User: The target is a STAS domain-containing protein from Enterobacterales, possibly just one domain of it, and the binder is a 76-residue minibinder.

Target sequence: MSDQLRWELKAEQLCLIGELERETLLPLWQQRELVMERVESIDVSALERVDSGGLALLVHLRQIAIRHGRKPRFTGINDKLNSLIALYNLQKIISSSD

Starting binder: SEEDIKEADELAEEAVEEVKEEDPNLTEEDAEEFKEEIKEELREFAKSPRLKKFLKFFAELYKSLLRAIVEAKKLQ

Computed backbone of the complex, before any changes:
Amino acid sequence: MSDQLRWELKAEQLCLIGELERETLLPLWQQRELVMERVESIDVSALERVDSGGLALLVHLRQIAIRHGRKPRFTGINDKLNSLIALYNLQKIISSSD
Amino acid sequence: SEEDIKEADELAEEAVEEVKEEDPNLTEEDAEEFKEEIKEELREFAKSPRLKKFLKFFAELYKSLLRAIVEAKKLQ
């Protein structure tokens, strides 16, 4: 089980590490409300792989932050994730901040 | 497993219908296209012994994706 998803909360930033895929995303999904309680930005620079399920989770986490009245930011989006975002035409709602 | 696939298909249809009711900007054409995509994804979860018991949670996940796609179209 070397392909796992991990995360760290550093103040108001959620850092996602490893694999964010259909087979790995469930623990974060199950804790999503607690994890996102105070989050304003999501750093995805340490994600090695993301599939459509992972992208859907990122979108859902964004919705939680918006529900809490925030303008969530994504940082560290790599080329592979950008391609997936473009496939779904989501560039206007998920794009790298800075 | 056939019953799991049927459940996956039903959840996909329910997810798309819910978003259609929430947002009139989701056209019938886009709804049908995304419904087939969600069905394919949920069927993969239904085939996994570990993941099939979470089909309802995964349906919520893809519903969020569809909502984002609709939102993105409004911003254009």
């Amino acid at each position: 089980m070397s392909d796992q998803l991990r995360w760290e909360l550093k103040a108001e930033q959620l850092c996602l590490i490893g694999e964010l895929e259909r087979e790995t995303l469930l623990p974060l999904w199950q804790q999503r409300e607690l994890v996102m309680e105070r989050v304003e930005s999501i750093d995805v620079s340490a994600l090695e792989r993301v599939d459509s399920g992972g992208l859907a989770l990122l979108v859902h986490l964004r919705q939680i932050a918006i529900r809490h009245g925030r303008k969530p930011r994504f940082t560290g989006i790599n080329d592979k994730l950008n391609s997936l975002i473009a496939l779904y035409n989501l560039q206007k709602i998920i794009s790298s901040s800075d | 497993s056939e019953e799991d696939i049927k459940e996956a298909d039903e959840l996909a249809e329910e997810a798309v219908e819910e978003v259609k009711e929430e947002d009139p900007n989701l056209t019938e054409e886009d709804a049908e296209e995304f419904k087939e995509e969600i069905k394919e994804e949920l069927r993969e979860f239904a085939k996994s012994p570990r993941l099939k018991k979470f089909l309802k949670f995964f349906a919520e996940l893809y519903k969020s994706l569809l909502r984002a796609i609709v939102e993105a179209k409004k911003l254009q």

What is the site like?

Advisor: It is a largely nonpolar helical surface, including the target's Leu25, Trp29, Ala56, Val59 and Tyr88, flanked by loops carrying Arg22 and Lys92. The binder meets it with its second and third helices and the loop between them. All structures and binding changes here are computed predictions, with nothing measured.

User: What does the edit F57M do to the starting binder?

Advisor: Its predicted effect is positive. In the binder's third helix, Phe57 rests only against target Trp29, whereas methionine also reaches Leu25 and Leu26. A flexible chain probably follows this nonpolar patch better than a rigid ring. This mutant becomes the running best.

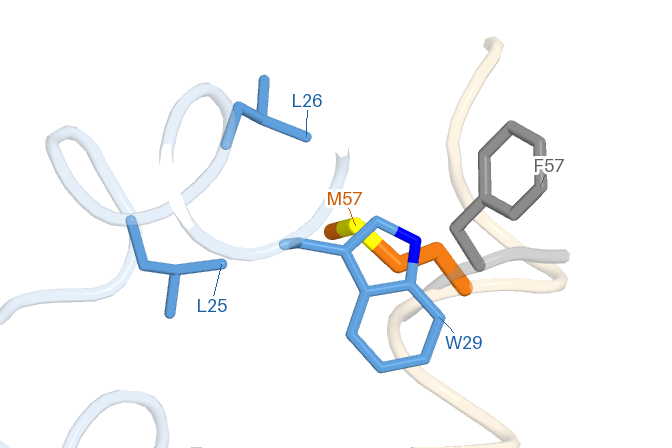
F57M beside target Leu25, Leu26 and Trp29, with the old side chain gray, the new one orange and target residues blue. Here and below, any dashes link polar atoms that lie close in one sampled model; only those that persist from model to model count as bonds in the text.

User: What about F54H+L61V+A68V?

Advisor: Against the running best, the predicted effect is negative. Binder Leu61 spans target Leu25, Trp29, Ala56 and Leu57, but valine reaches only Trp29 and Ala56. His54 keeps the contact with target Leu26, and Val68 adds Gln63 and Ile93. Lost central packing may outweigh that gain, though the edits are not separated.

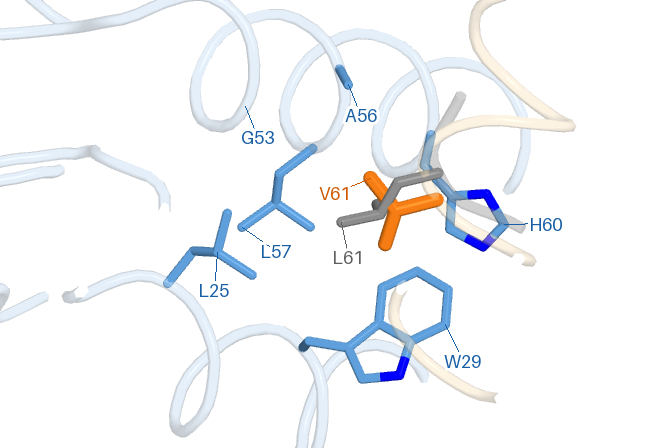
L61V among target Leu25, Trp29, Ala56 and Leu57.

User: And E60D+A72K?

Advisor: The predicted effect is strongly negative. In the running best, Glu60 lies against target Trp29 and Ala72 against Ile93. The mutant cannot be placed reliably on the target, so there are no new contacts to explain the result.

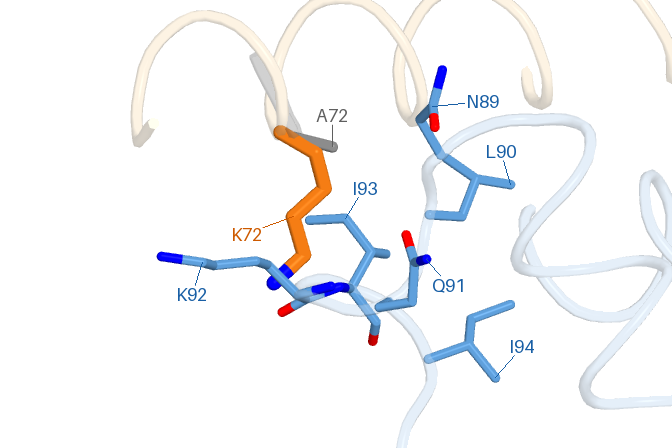
A72K laid onto the earlier design's pose, near target Leu90, Lys92 and Ile93.

User: How does L51D+A72K+L75M fare?

Advisor: This has a large negative predicted effect. Binder loop residue 51, which hardly meets target Arg22 as leucine, forms a salt bridge with it as aspartate. Lys72 extends along target Asn89, Lys92 and Ile93, while Met75 loses the packing and backbone hydrogen bond that Leu75 makes with Lys92. Bringing two lysines together may be part of the cost.

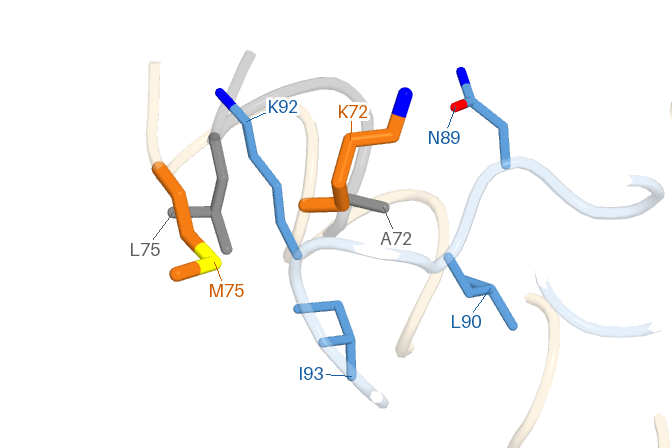
A72K and L75M beside target Asn89, Leu90, Lys92 and Ile93.

User: What happens with E37I+L61F+Q76N?

Advisor: The predicted effect is negative, by a wide margin. Isoleucine cannot keep the hydrogen bond from Glu37, in the binder's second helix, to target Tyr88. Phe61 touches the same four target residues as leucine, and position 76 still only grazes Lys92. The lost bond or the ring's bulk could be responsible.

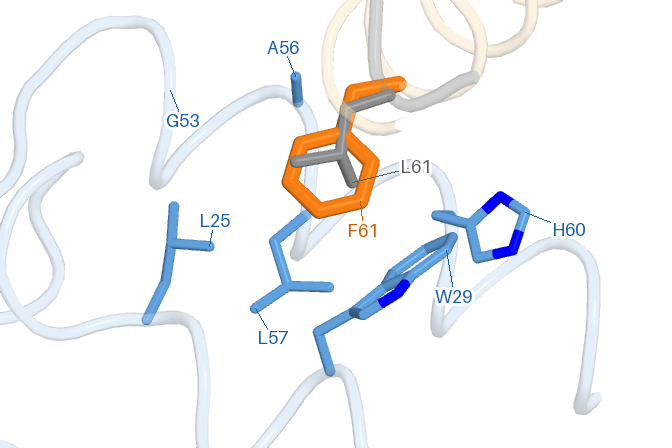
L61F among target Leu25, Trp29, Ala56 and Leu57.

User: And F45M+L61Q?

Advisor: Here the predicted effect is strongly negative. Met45 lies against target Arg22, as phenylalanine does. Gln61 keeps target Trp29, Ala56 and Leu57 but loses Leu25. It also puts a polar amide in nonpolar surroundings, a likely penalty, although this edit is not tested alone.

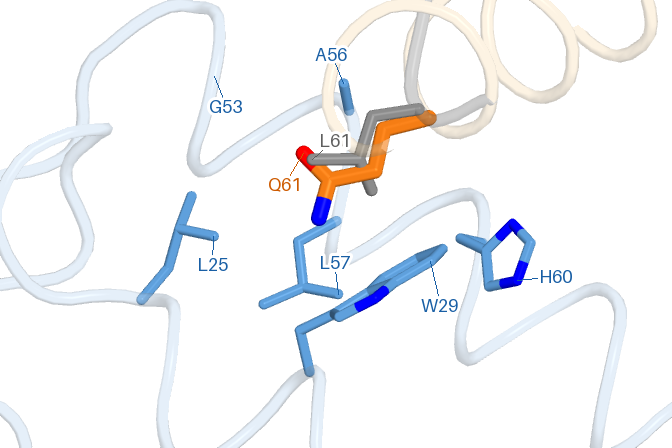
L61Q among target Leu25, Trp29, Ala56 and Leu57.

User: What does F34Q+A68M+Q76W give?

Advisor: A large negative predicted effect. Binder position 34 has no lasting contact either way, Met68 reaches beyond target Val59 to Gln63 and Ile93, and Trp76 settles against Lys92. However, binder Glu71 loses its salt bridge to target Arg62, and Glu37 its bond to Tyr88. The added bulk may disturb the fit.

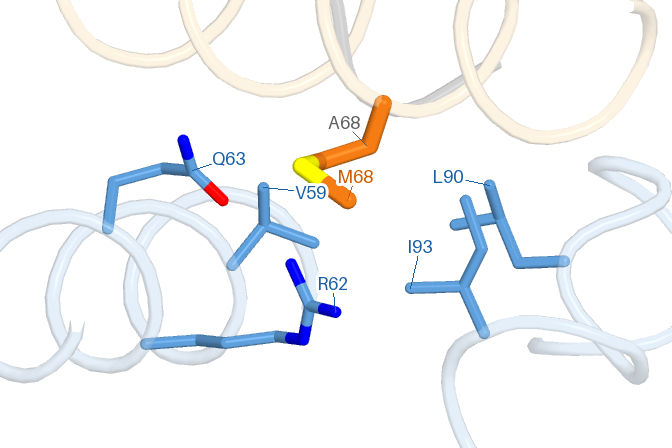
A68M near target Val59, Arg62, Gln63 and Ile93.

User: How about F45V+Y62F?

Advisor: The predicted effect is positive. Binder Tyr62 hydrogen-bonds to target Ser52, while phenylalanine, lacking the hydroxyl, sits against Ser52, Gly53 and Ala56. Binder Glu41 now bonds to Ser52, and Val45 keeps the contact with target Arg22. A plain ring may suit these small residues better, but the edits share the credit, and both enter the running best.

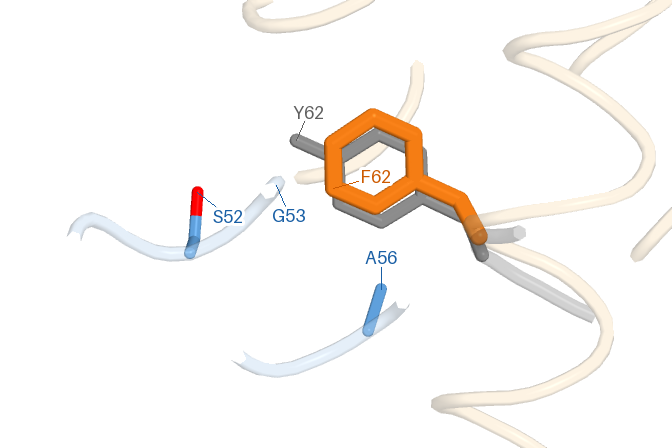
Y62F beside target Ser52, Gly53 and Ala56.

User: What does F58A do?

Advisor: Its predicted effect is negative. Phe58, in the third helix, covers target Arg22 and Leu25, and alanine holds neither. Binder Glu44 and Val45 also lose their packing on Arg22, which suggests that the ring helps organize this corner.

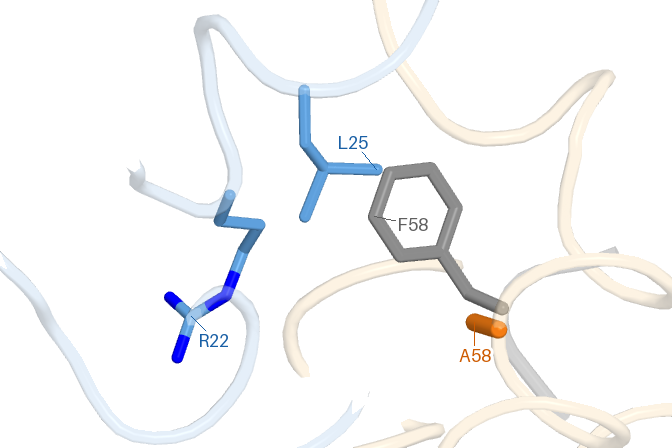
F58A beside target Arg22 and Leu25.

User: And L51E?

Advisor: For this mutant the predicted effect is negative. Binder Leu51 now rests on target Arg22. Glutamate keeps that contact and adds a salt bridge, but binder Glu41 loses its own bridge to Arg22, and Glu44 its packing. The new acid seems to compete for an arginine that already has a partner.

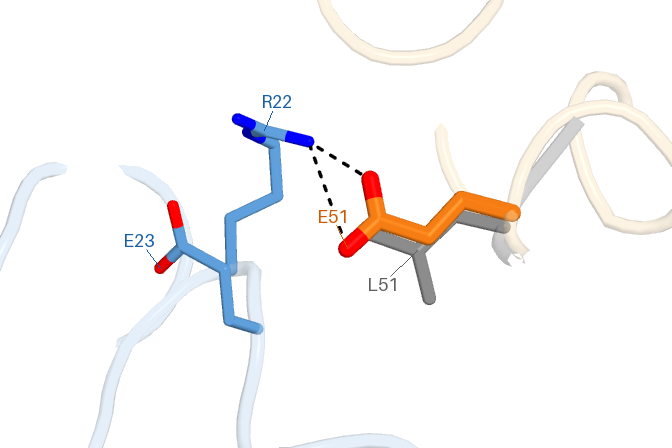
L51E beside target Arg22 and Glu23.

User: What about E44W+F62M+S64V?

Advisor: The predicted effect is heavily negative. Trp44 adds target Glu23 to the existing Arg22 contact, but Met62 only skims the Ser52, Gly53 and Ala56 surface that phenylalanine covers. Val64 touches target Val59 and His60 but cannot keep serine's hydrogen bond to His60. Either loss could matter.

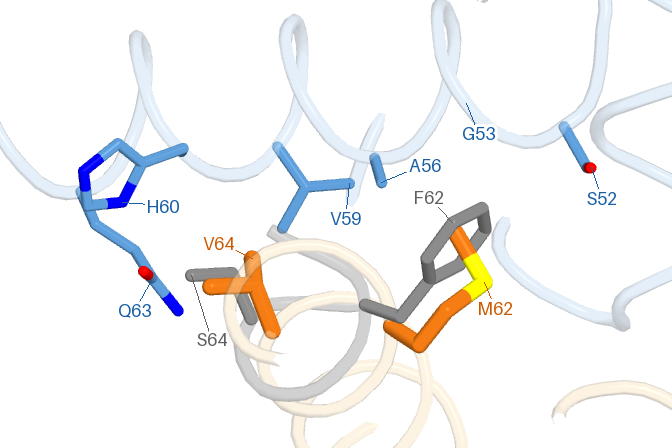
S64V and F62M near target Ser52, Gly53, Ala56, Val59 and His60.

User: And E37Q?

Advisor: The predicted effect is about neutral, so the running best stays. Binder Glu37 by now only brushes target Tyr88, as does glutamine, so its charge appears dispensable. Binder Phe34 loses contact with Tyr88 at no evident cost.

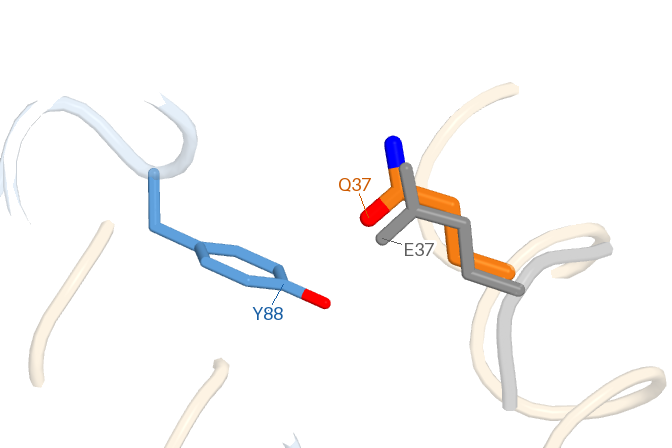
E37Q beside target Tyr88.

User: What does I38V change?

Advisor: Very little: the predicted effect is neutral, and the edit is not kept. Neither side chain at this second-helix position makes lasting contact with the target.

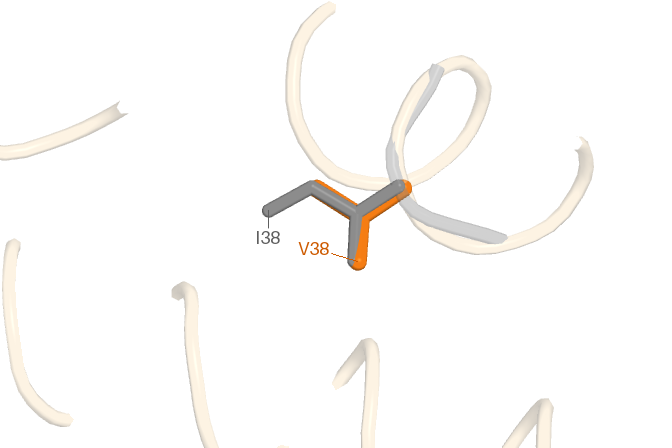
I38V, with no target residue close enough to be drawn.

User: How does E44Y+A68Y+A72Y do?

Advisor: Its predicted effect is strongly negative. In the running best, Glu44 meets target Arg22, Ala68 meets Val59, and Ala72 meets Leu90 and Ile93. No dependable pose emerges for the mutant. Two large rings probably crowd the spaces the alanines occupy, but no contacts confirm this.

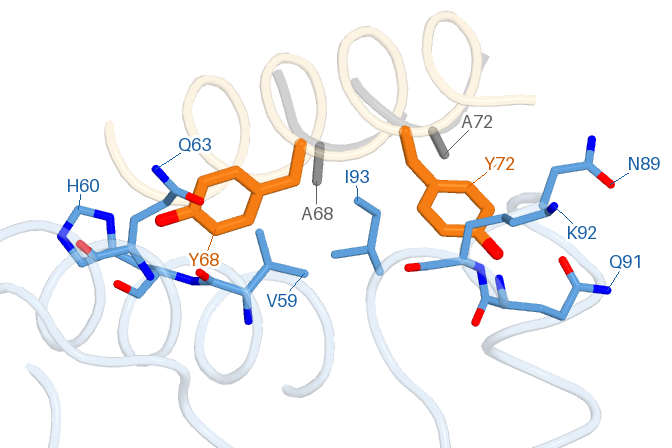
A68Y and A72Y laid onto the earlier design's pose, near target Val59, Gln63, Lys92 and Ile93.

User: And E3A+F54N+I69Q?

Advisor: Together they have a positive predicted effect. Ile69, in the third helix, lies against target Tyr88 and Leu90. Glutamine keeps Leu90 and hydrogen-bonds to the Tyr88 backbone, while binder Glu41 gains a bond to Tyr88 too. Asn54 keeps target Leu26, and position 3 stays off the interface. The new bonds are a plausible cause, though no edit is isolated. All three join the running best.

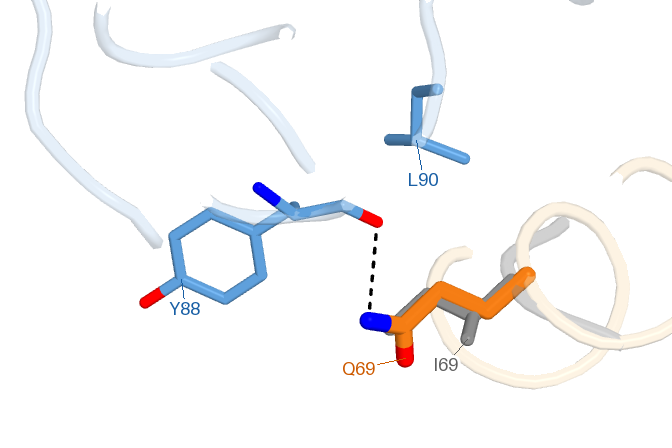
I69Q beside target Tyr88 and Leu90.

User: What about L61V+R67W+Q69S?

Advisor: The predicted effect is negative. Binder Leu61 touches target Leu25, Trp29, Ala56, Leu57 and His60, of which valine retains only Trp29. Ser69 loses glutamine's bond to the target's Tyr88 backbone, and position 67 stays clear of the target. Both shortened side chains seem to fall short of their partners.

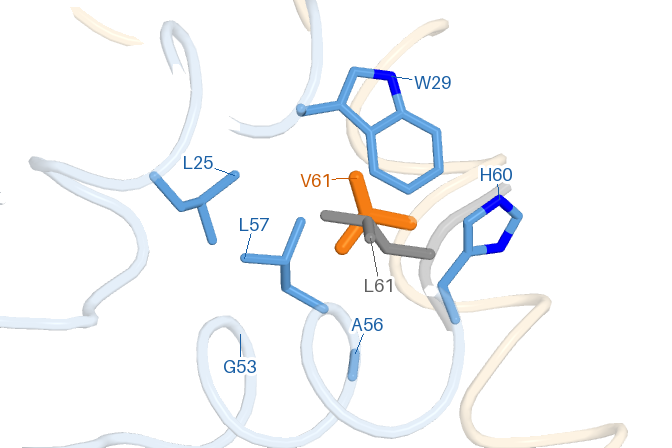
L61V among target Leu25, Trp29, Ala56, Leu57 and His60.

User: And A68G?

Advisor: The predicted effect is roughly neutral, and the running best is unchanged. Binder Ala68 rests on target Val59, which glycine only grazes. Binder Asn54 and Met57 also lose target Leu26, and Ala72 loses Ile93. These losses do not explain the unchanged outcome, but the methyl group seems to contribute little.

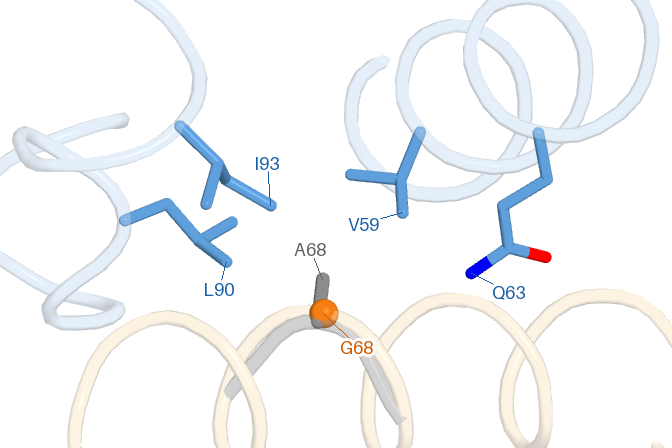
A68G near target Val59, Gln63, Leu90 and Ile93.

User: Which design is best overall?

Advisor: The one carrying E3A+F45V+F54N+F57M+Y62F+I69Q. Its predicted effect relative to the start is strongly positive, and its interface is modelled with confidence.

Final binder: SEADIKEADELAEEAVEEVKEEDPNLTEEDAEEFKEEIKEELREVAKSPRLKKNLKMFAELFKSLLRAQVEAKKLQ

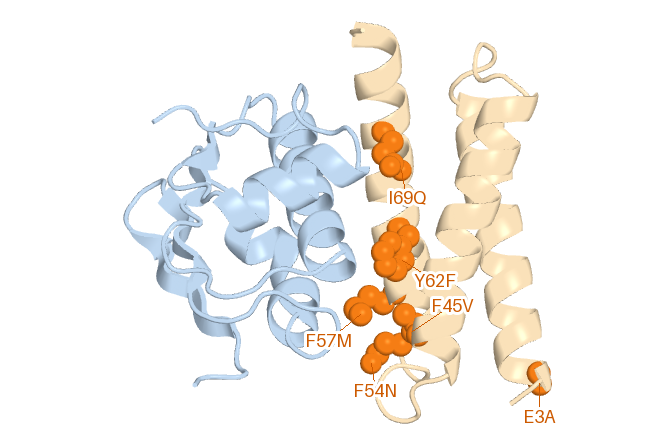
The whole final complex, with the target pale blue, the binder pale orange and side chains that differ from the start as orange spheres.

User: So what does this target want from a binder?

Advisor: The predictions favor a well-fitted nonpolar face on the binder's third helix. That means flexible Met57 across target Leu25, Leu26 and Trp29, aromatic Phe58 against Arg22 and Leu25, Leu61 in the central patch, Phe62 over Ser52, Gly53 and Ala56, and Leu65 against Leu55, Ala56 and Tyr88. Single edits support the choices at 57 and 58. Every mutant replacing Leu61 fares worse, though always with other edits present.

Around that face, they favor polar groups with specific partners: binder Glu41 with target Ser52 and Tyr88, Ser64 with His60, Gln69 with the Tyr88 backbone, Glu71 with Arg62, and the Leu75 backbone with Lys92.

They argue against stripping the ring from binder position 58 or adding an acid at 51, even though it forms a salt bridge. Less certainly, since the edits come in groups, they favor keeping 68 and 72 small and avoiding lysine at 72, next to the target's Lys92.